The target is the copper chaperone CopZ from Bacillaceae.

Target sequence: MKETLKVEGMTCSCCVGKVEKSINQLDGVSSIKIDVDHKEVQVSFNKETVSLGQIKEKIEEEGYKVI

Starting nanobody, numbered sequentially rather than by an antibody scheme: QVQLVESGGGLVQAGGSLRLSCAVSGRTSSVLELGWFRQAPGKEREFVAGINWVYDEPYVADSAKGRFTISRDNAKNSVYLQMDSLKPEDTALYYCAATNIFRSNSPLREEDVNYWGQGTQVTVSS

This is the structural model for those sequences.
Amino acid sequence: MKETLKVEGMTCSCCVGKVEKSINQLDGVSSIKIDVDHKEVQVSFNKETVSLGQIKEKIEEEGYKVI
Amino acid sequence: QVQLVESGGGLVQAGGSLRLSCAVSGRTSSVLELGWFRQAPGKEREFVAGINWVYDEPYVADSAKGRFTISRDNAKNSVYLQMDSLKPEDTALYYCAATNIFRSNSPLREEDVNYWGQGTQVTVSS
Repeated sequence: MKETLKVEGMTCSCCVGKVEKSINQLDGVSSIKIDVDHKEVQVSFNKETVSLGQIKEKIEEEGYKVI
Repeated sequence: QVQLVESGGGLVQAGGSLRLSCAVSGRTSSVLELGWFRQAPGKEREFVAGINWVYDEPYVADSAKGRFTISRDNAKNSVYLQMDSLKPEDTALYYCAATNIFRSNSPLREEDVNYWGQGTQVTVSS
């Protein structure tokens, strides 16, 4: 399953790394694409293992706002 | 805006070495990955090597593994491609490329490139 989240506050490579690492703590995430210009985080994941809500929560725990 | 300036191309004999440089300037804070593509006459442009600025992780295409090394100099905002054991089939126009996109466990894709350099010619004679 592939979903795109709008995420505010990712302005540099350090921010991107924190977001990517937090999402990768979840089992069932297969790939992550982060576009800083468009403020997008696209995730491919197994919907039977992880939910979009869990992914959103991980991003917000790092201090970035999901719209 | 991001500007990319390549240097270091030239003519070299087979088995020789060249070092390509790419100086990056402008709004570099949003650059997430930088790398090299090449295009030989009559062929499509192909990925050679890249380095992401998120984890400082290099990626090298299979055709160049063991011969080419990509490295980064943060103080100079520059990326280097050291090319050793050059072969005539390495003859191409080499482009520096930069992207504002990060992909987990994936080399830089041409479709994601936001900025291209002018290209520097590498010619390997037999």

All structures and effects on binding here are computed estimates, and none has been tested experimentally.

Step 1 makes three replacements in the nanobody, S30Y, F102L and R103I, and comes out behind the starting design in the prediction. Y30 reaches target T11, V36 and D37, L102 keeps the phenylalanine's contacts, and I103 removes a positive charge beside target K33. However, binder R109 now approaches that lysine, and binder V54 loses target V16. No single replacement can be blamed.

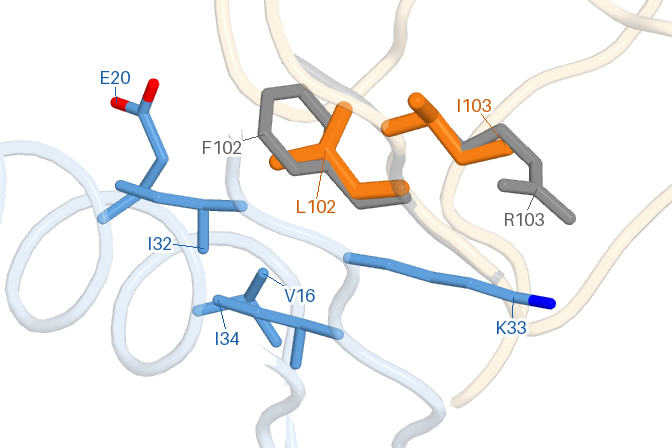
F102L and R103I near target V16, E20, K33 and I34, with old side chains gray, new ones orange and target residues blue. In every panel, a dashed line is a polar contact in that particular model; only those that persist from model to model count as bonds in the text.

Step 2, Y55L with R103K, underperforms badly in silico. In CDR2, Y55 lies against target E20 and hydrogen-bonds to it and to the G17 backbone, whereas leucine only grazes E20. K103 keeps the arginine's charge and contacts, so losing the aromatic side chain is the likelier cause.

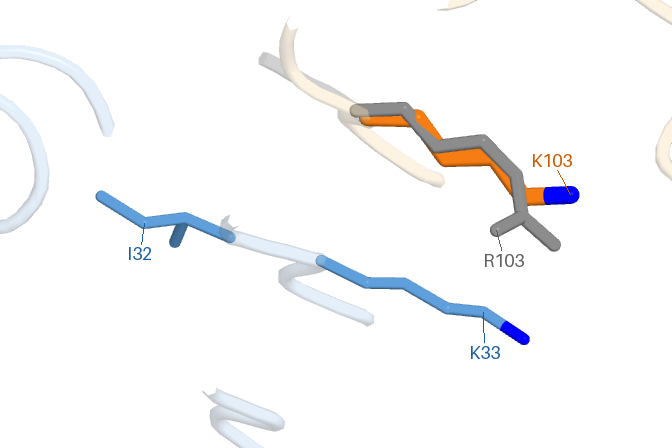
R103K beside target I32 and K33.

Step 3 combines S29G, I101S and N114D and falls far behind in the prediction. In CDR3, I101 rests on target K33 and D35, but serine reaches only D35. Binder positions 29 and 114 had little contact to lose, though V54 also slips off target S13. A new salt bridge from binder D112 to target K33 does not rescue the variant.

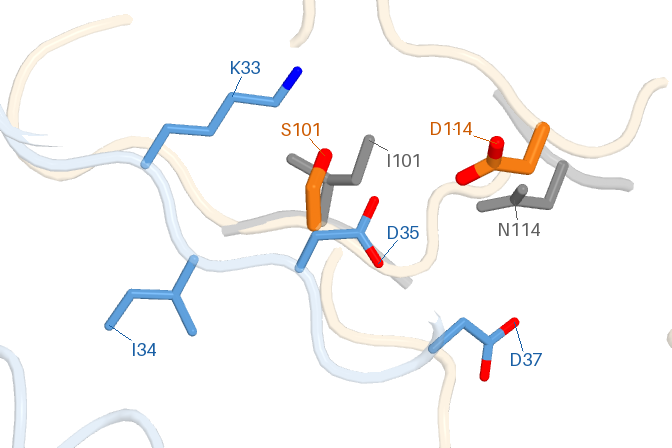
I101S and N114D with target K33, D35 and D37.

In step 4, S30Y, N100D and R103K together underperform by a wide margin in silico. The complex cannot be modeled reliably, so the new contacts are unknown. Binder N100 pairs its backbone with target V36 and lies against D37, where an aspartate could plausibly be repelled.

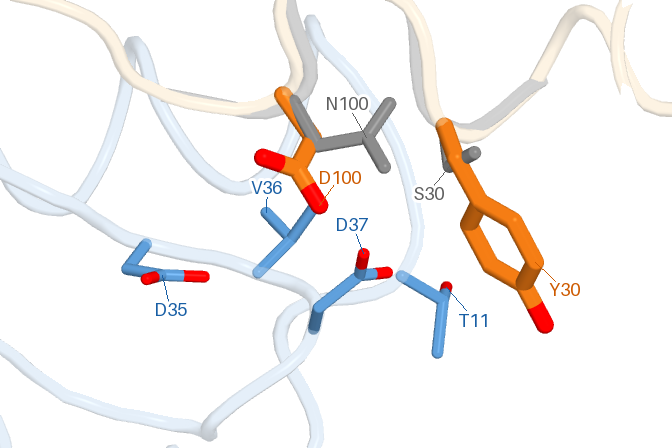
N100D and S30Y laid onto the earlier design's pose, near target T11, V36 and D37.

Step 5 pairs L32S with I101V and comes out behind in the prediction. The CDR1 leucine covers target S13, V16 and V36, while the small, polar serine just brushes V16. V101 still meets target K33 and D35, which suggests that the lost hydrophobic packing at 32 is the main cost.

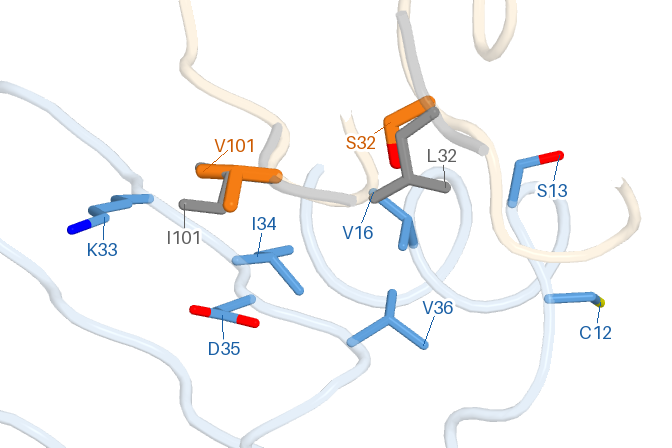
I101V and L32S with target S13, V16, K33, D35 and V36.

Step 6, N100L, is about level with the incumbent in silico and is not kept. Leucine preserves both the backbone hydrogen bond to target V36 and the contact with D37, so the asparagine's amide seems dispensable.

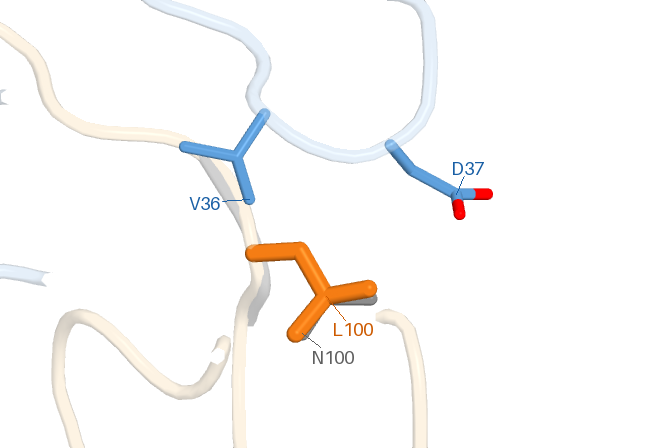
N100L beside target V36 and D37.

With I101T, step 7 underperforms in silico. Threonine stays on target K33 but loses D35. Although both neighbors are charged, the larger, nonpolar isoleucine may simply cover their carbon atoms better.

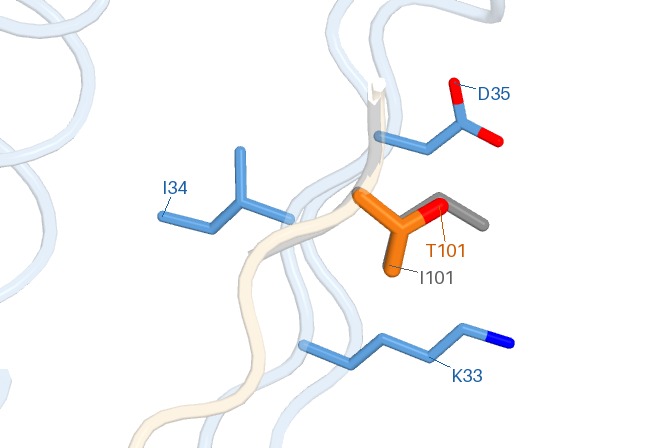
I101T with target K33, I34 and D35.

Y55F in step 8 roughly ties in the prediction, and the starting design remains the incumbent. Phenylalanine gives up the tyrosine's hydrogen bonds but lies against target G17, E20 and K21. Together with step 2, this suggests that the ring matters more than the hydroxyl.

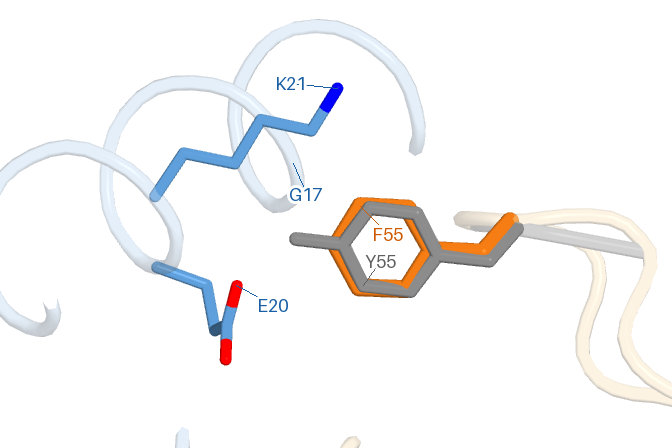
Y55F against target G17, E20 and K21.

Step 9 introduces S30G and N52D and comes out ahead in the prediction, so both are carried forward. G30 only skims target T11 and V36, and binder position 52 has no consistent target contact before or after. The contacts do not explain the gain.

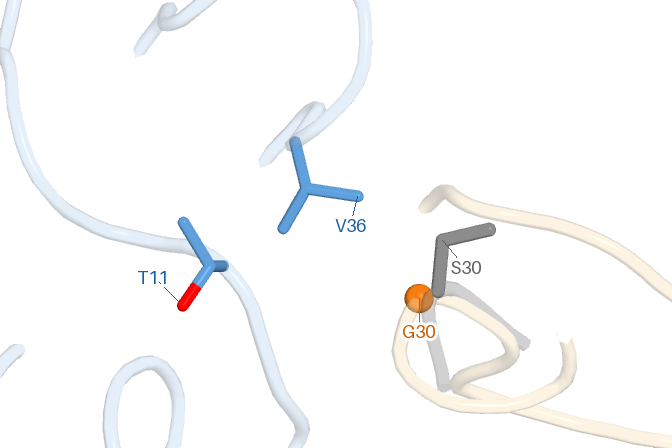
S30G near target T11 and V36.

Step 10, with T99S, N100K and S104A, outperforms that incumbent in silico, and all three stay. K100 retains the backbone bond to target V36 and adds a salt bridge to D37. A104 gives up the serine's side-chain hydrogen bond to target I32, keeps the backbone pairing and now touches E20. S99, like the threonine, makes no lasting contact. The salt bridge is an appealing explanation, but it is not tested alone.

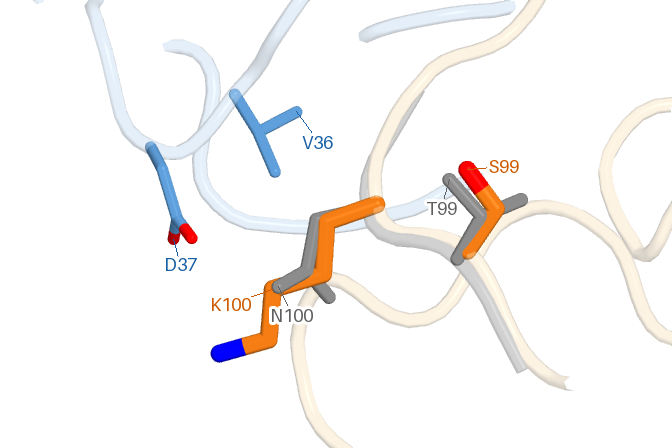
N100K and T99S near target V36 and D37.

S29D, in step 11, leaves the prediction essentially unchanged and is dropped. At the edge of the interface, the aspartate brushes target T11, C12 and S13, little more than the serine's slight contact with T11.

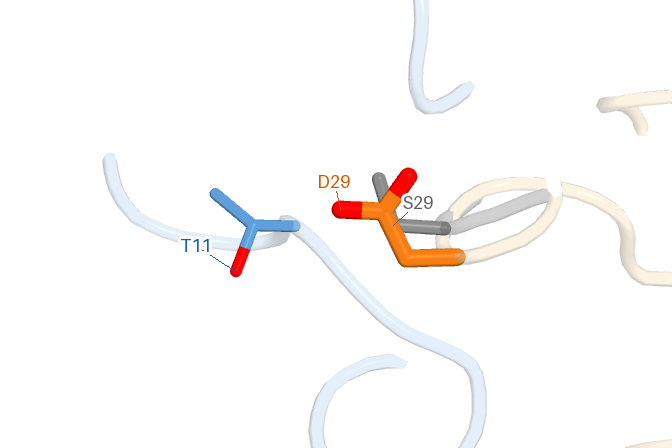
S29D near target T11.

Step 12 tries L32H, which lands far behind in the prediction and yields no dependable binding geometry. Leucine fits against target S13, V16 and V36, and a flat, polar histidine probably suits that largely hydrophobic patch poorly.

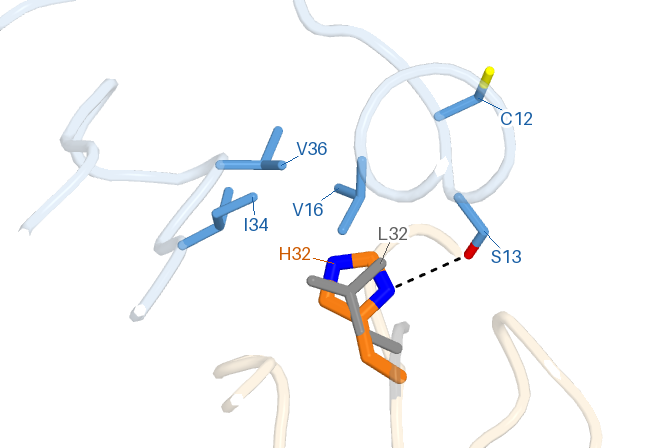
L32H with target S13, V16 and V36.

Step 13 brings V54W, K100H and A104W, and underperforms heavily in silico. No trustworthy complex emerges. Binder V54 sits against target S13 and V16, and A104 against E20 and I32, so tryptophan could crowd either site. Histidine also weakens the positive charge facing target D37, and the three effects cannot be separated.

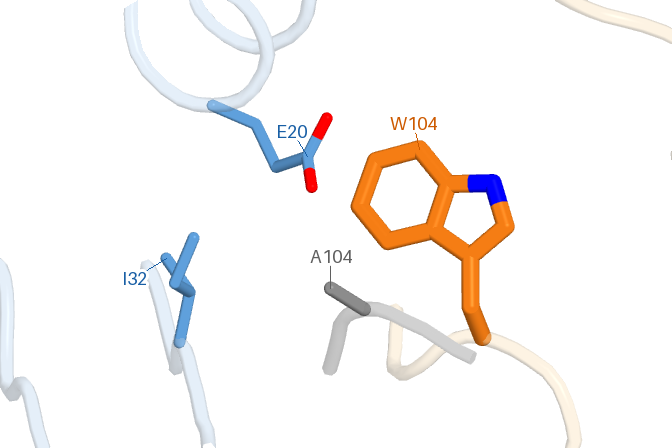
A104W laid onto the earlier design's pose, beside target E20 and I32.

In step 14, K100D with A104V comes out far behind in the prediction, again with an uncertain placement on the target. The lysine that paired with target D37 becomes an acid, echoing step 4, although the branched valine could also disturb the backbone pairing with target I32.

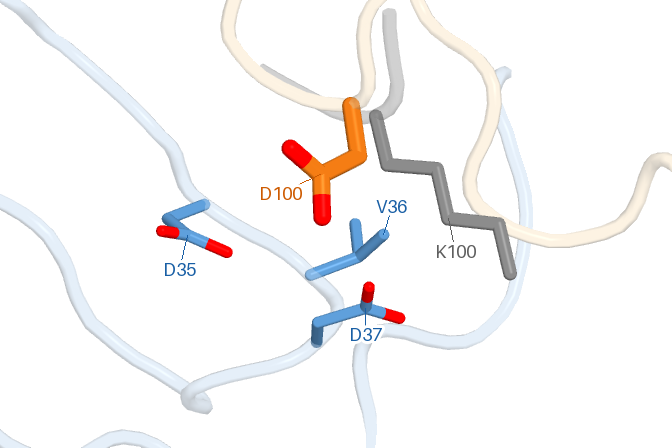
K100D laid onto the earlier design's pose, near target D35, V36 and D37.

Step 15, W53L, outperforms the incumbent in silico and is adopted. This CDR2 position hydrogen-bonds to target S13 through its backbone with either side chain. Leucine might suit the loop's shape better, but the contacts themselves offer no reason.

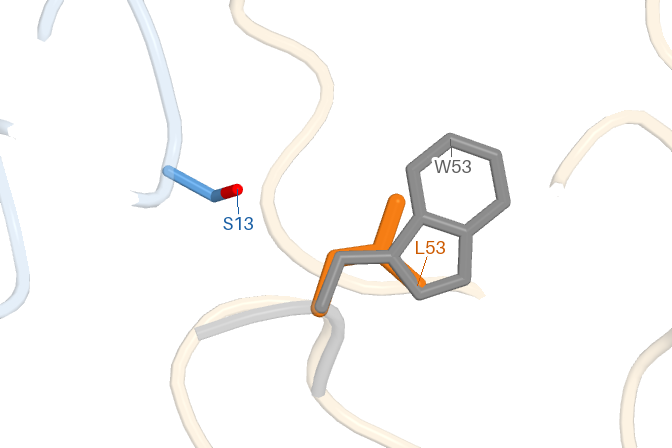
W53L beside target S13.

Step 16, K100H, finishes about even in the prediction, so lysine stays. Histidine keeps the backbone bond and packing at target V36, and trades the salt bridge to D37 for a hydrogen bond. A full positive charge therefore seems optional, and the tryptophans become the likelier problem in step 13.

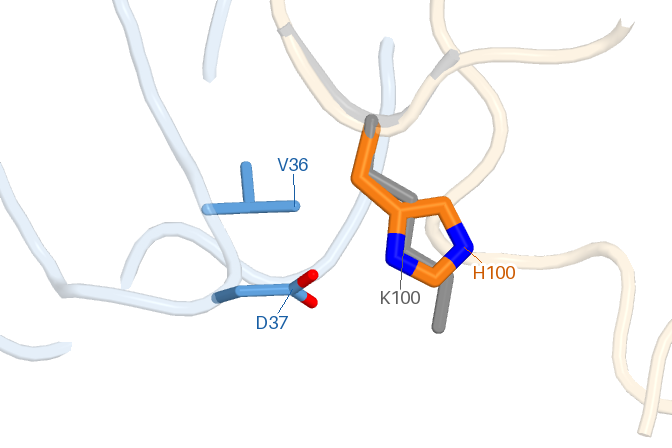
K100H beside target V36 and D37.

The best design overall is the one from step 15, carrying S30G, N52D, W53L, T99S, N100K and S104A. It comes out far ahead of the start in the prediction, with a confidently modeled interface.

Final sequence: QVQLVESGGGLVQAGGSLRLSCAVSGRTSGVLELGWFRQAPGKEREFVAGIDLVYDEPYVADSAKGRFTISRDNAKNSVYLQMDSLKPEDTALYYCAASKIFRANSPLREEDVNYWGQGTQVTVSS

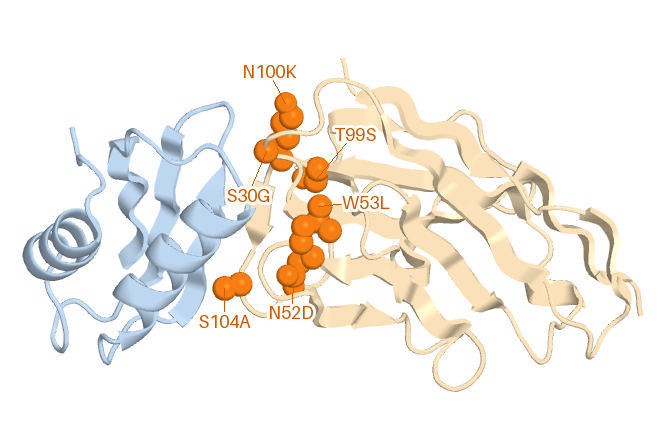
The whole final complex, with the target pale blue, the binder pale orange and side chains that differ from the start as orange spheres.

Against CopZ, the predictions favor a CDR3 that runs along the target's exposed strand, with binder positions 100, 102 and 104 pairing backbone to backbone with target V36, I34 and I32. Position 100, facing target D37, does well with lysine or histidine, and leucine matches the original asparagine. Position 101 favors a sizable nonpolar side chain such as isoleucine across target K33 and D35, while 104 appears best kept small.

On the neighboring helix, the models favor leucine at binder 32 against target S13, V16 and nearby V36, and an aromatic ring at 55 over E20. Binder V54 and F102 complete the packing around target V16, though neither is varied alone. Leucine is preferred to tryptophan at 53 for reasons that remain unclear.

The clearest things to avoid in these predictions are histidine at binder 32 and threonine at 101. Serine at either position, aspartate at 100, leucine at 55, tryptophan at 54 and larger residues at 104 also look unfavorable, but that evidence comes only from combined replacements.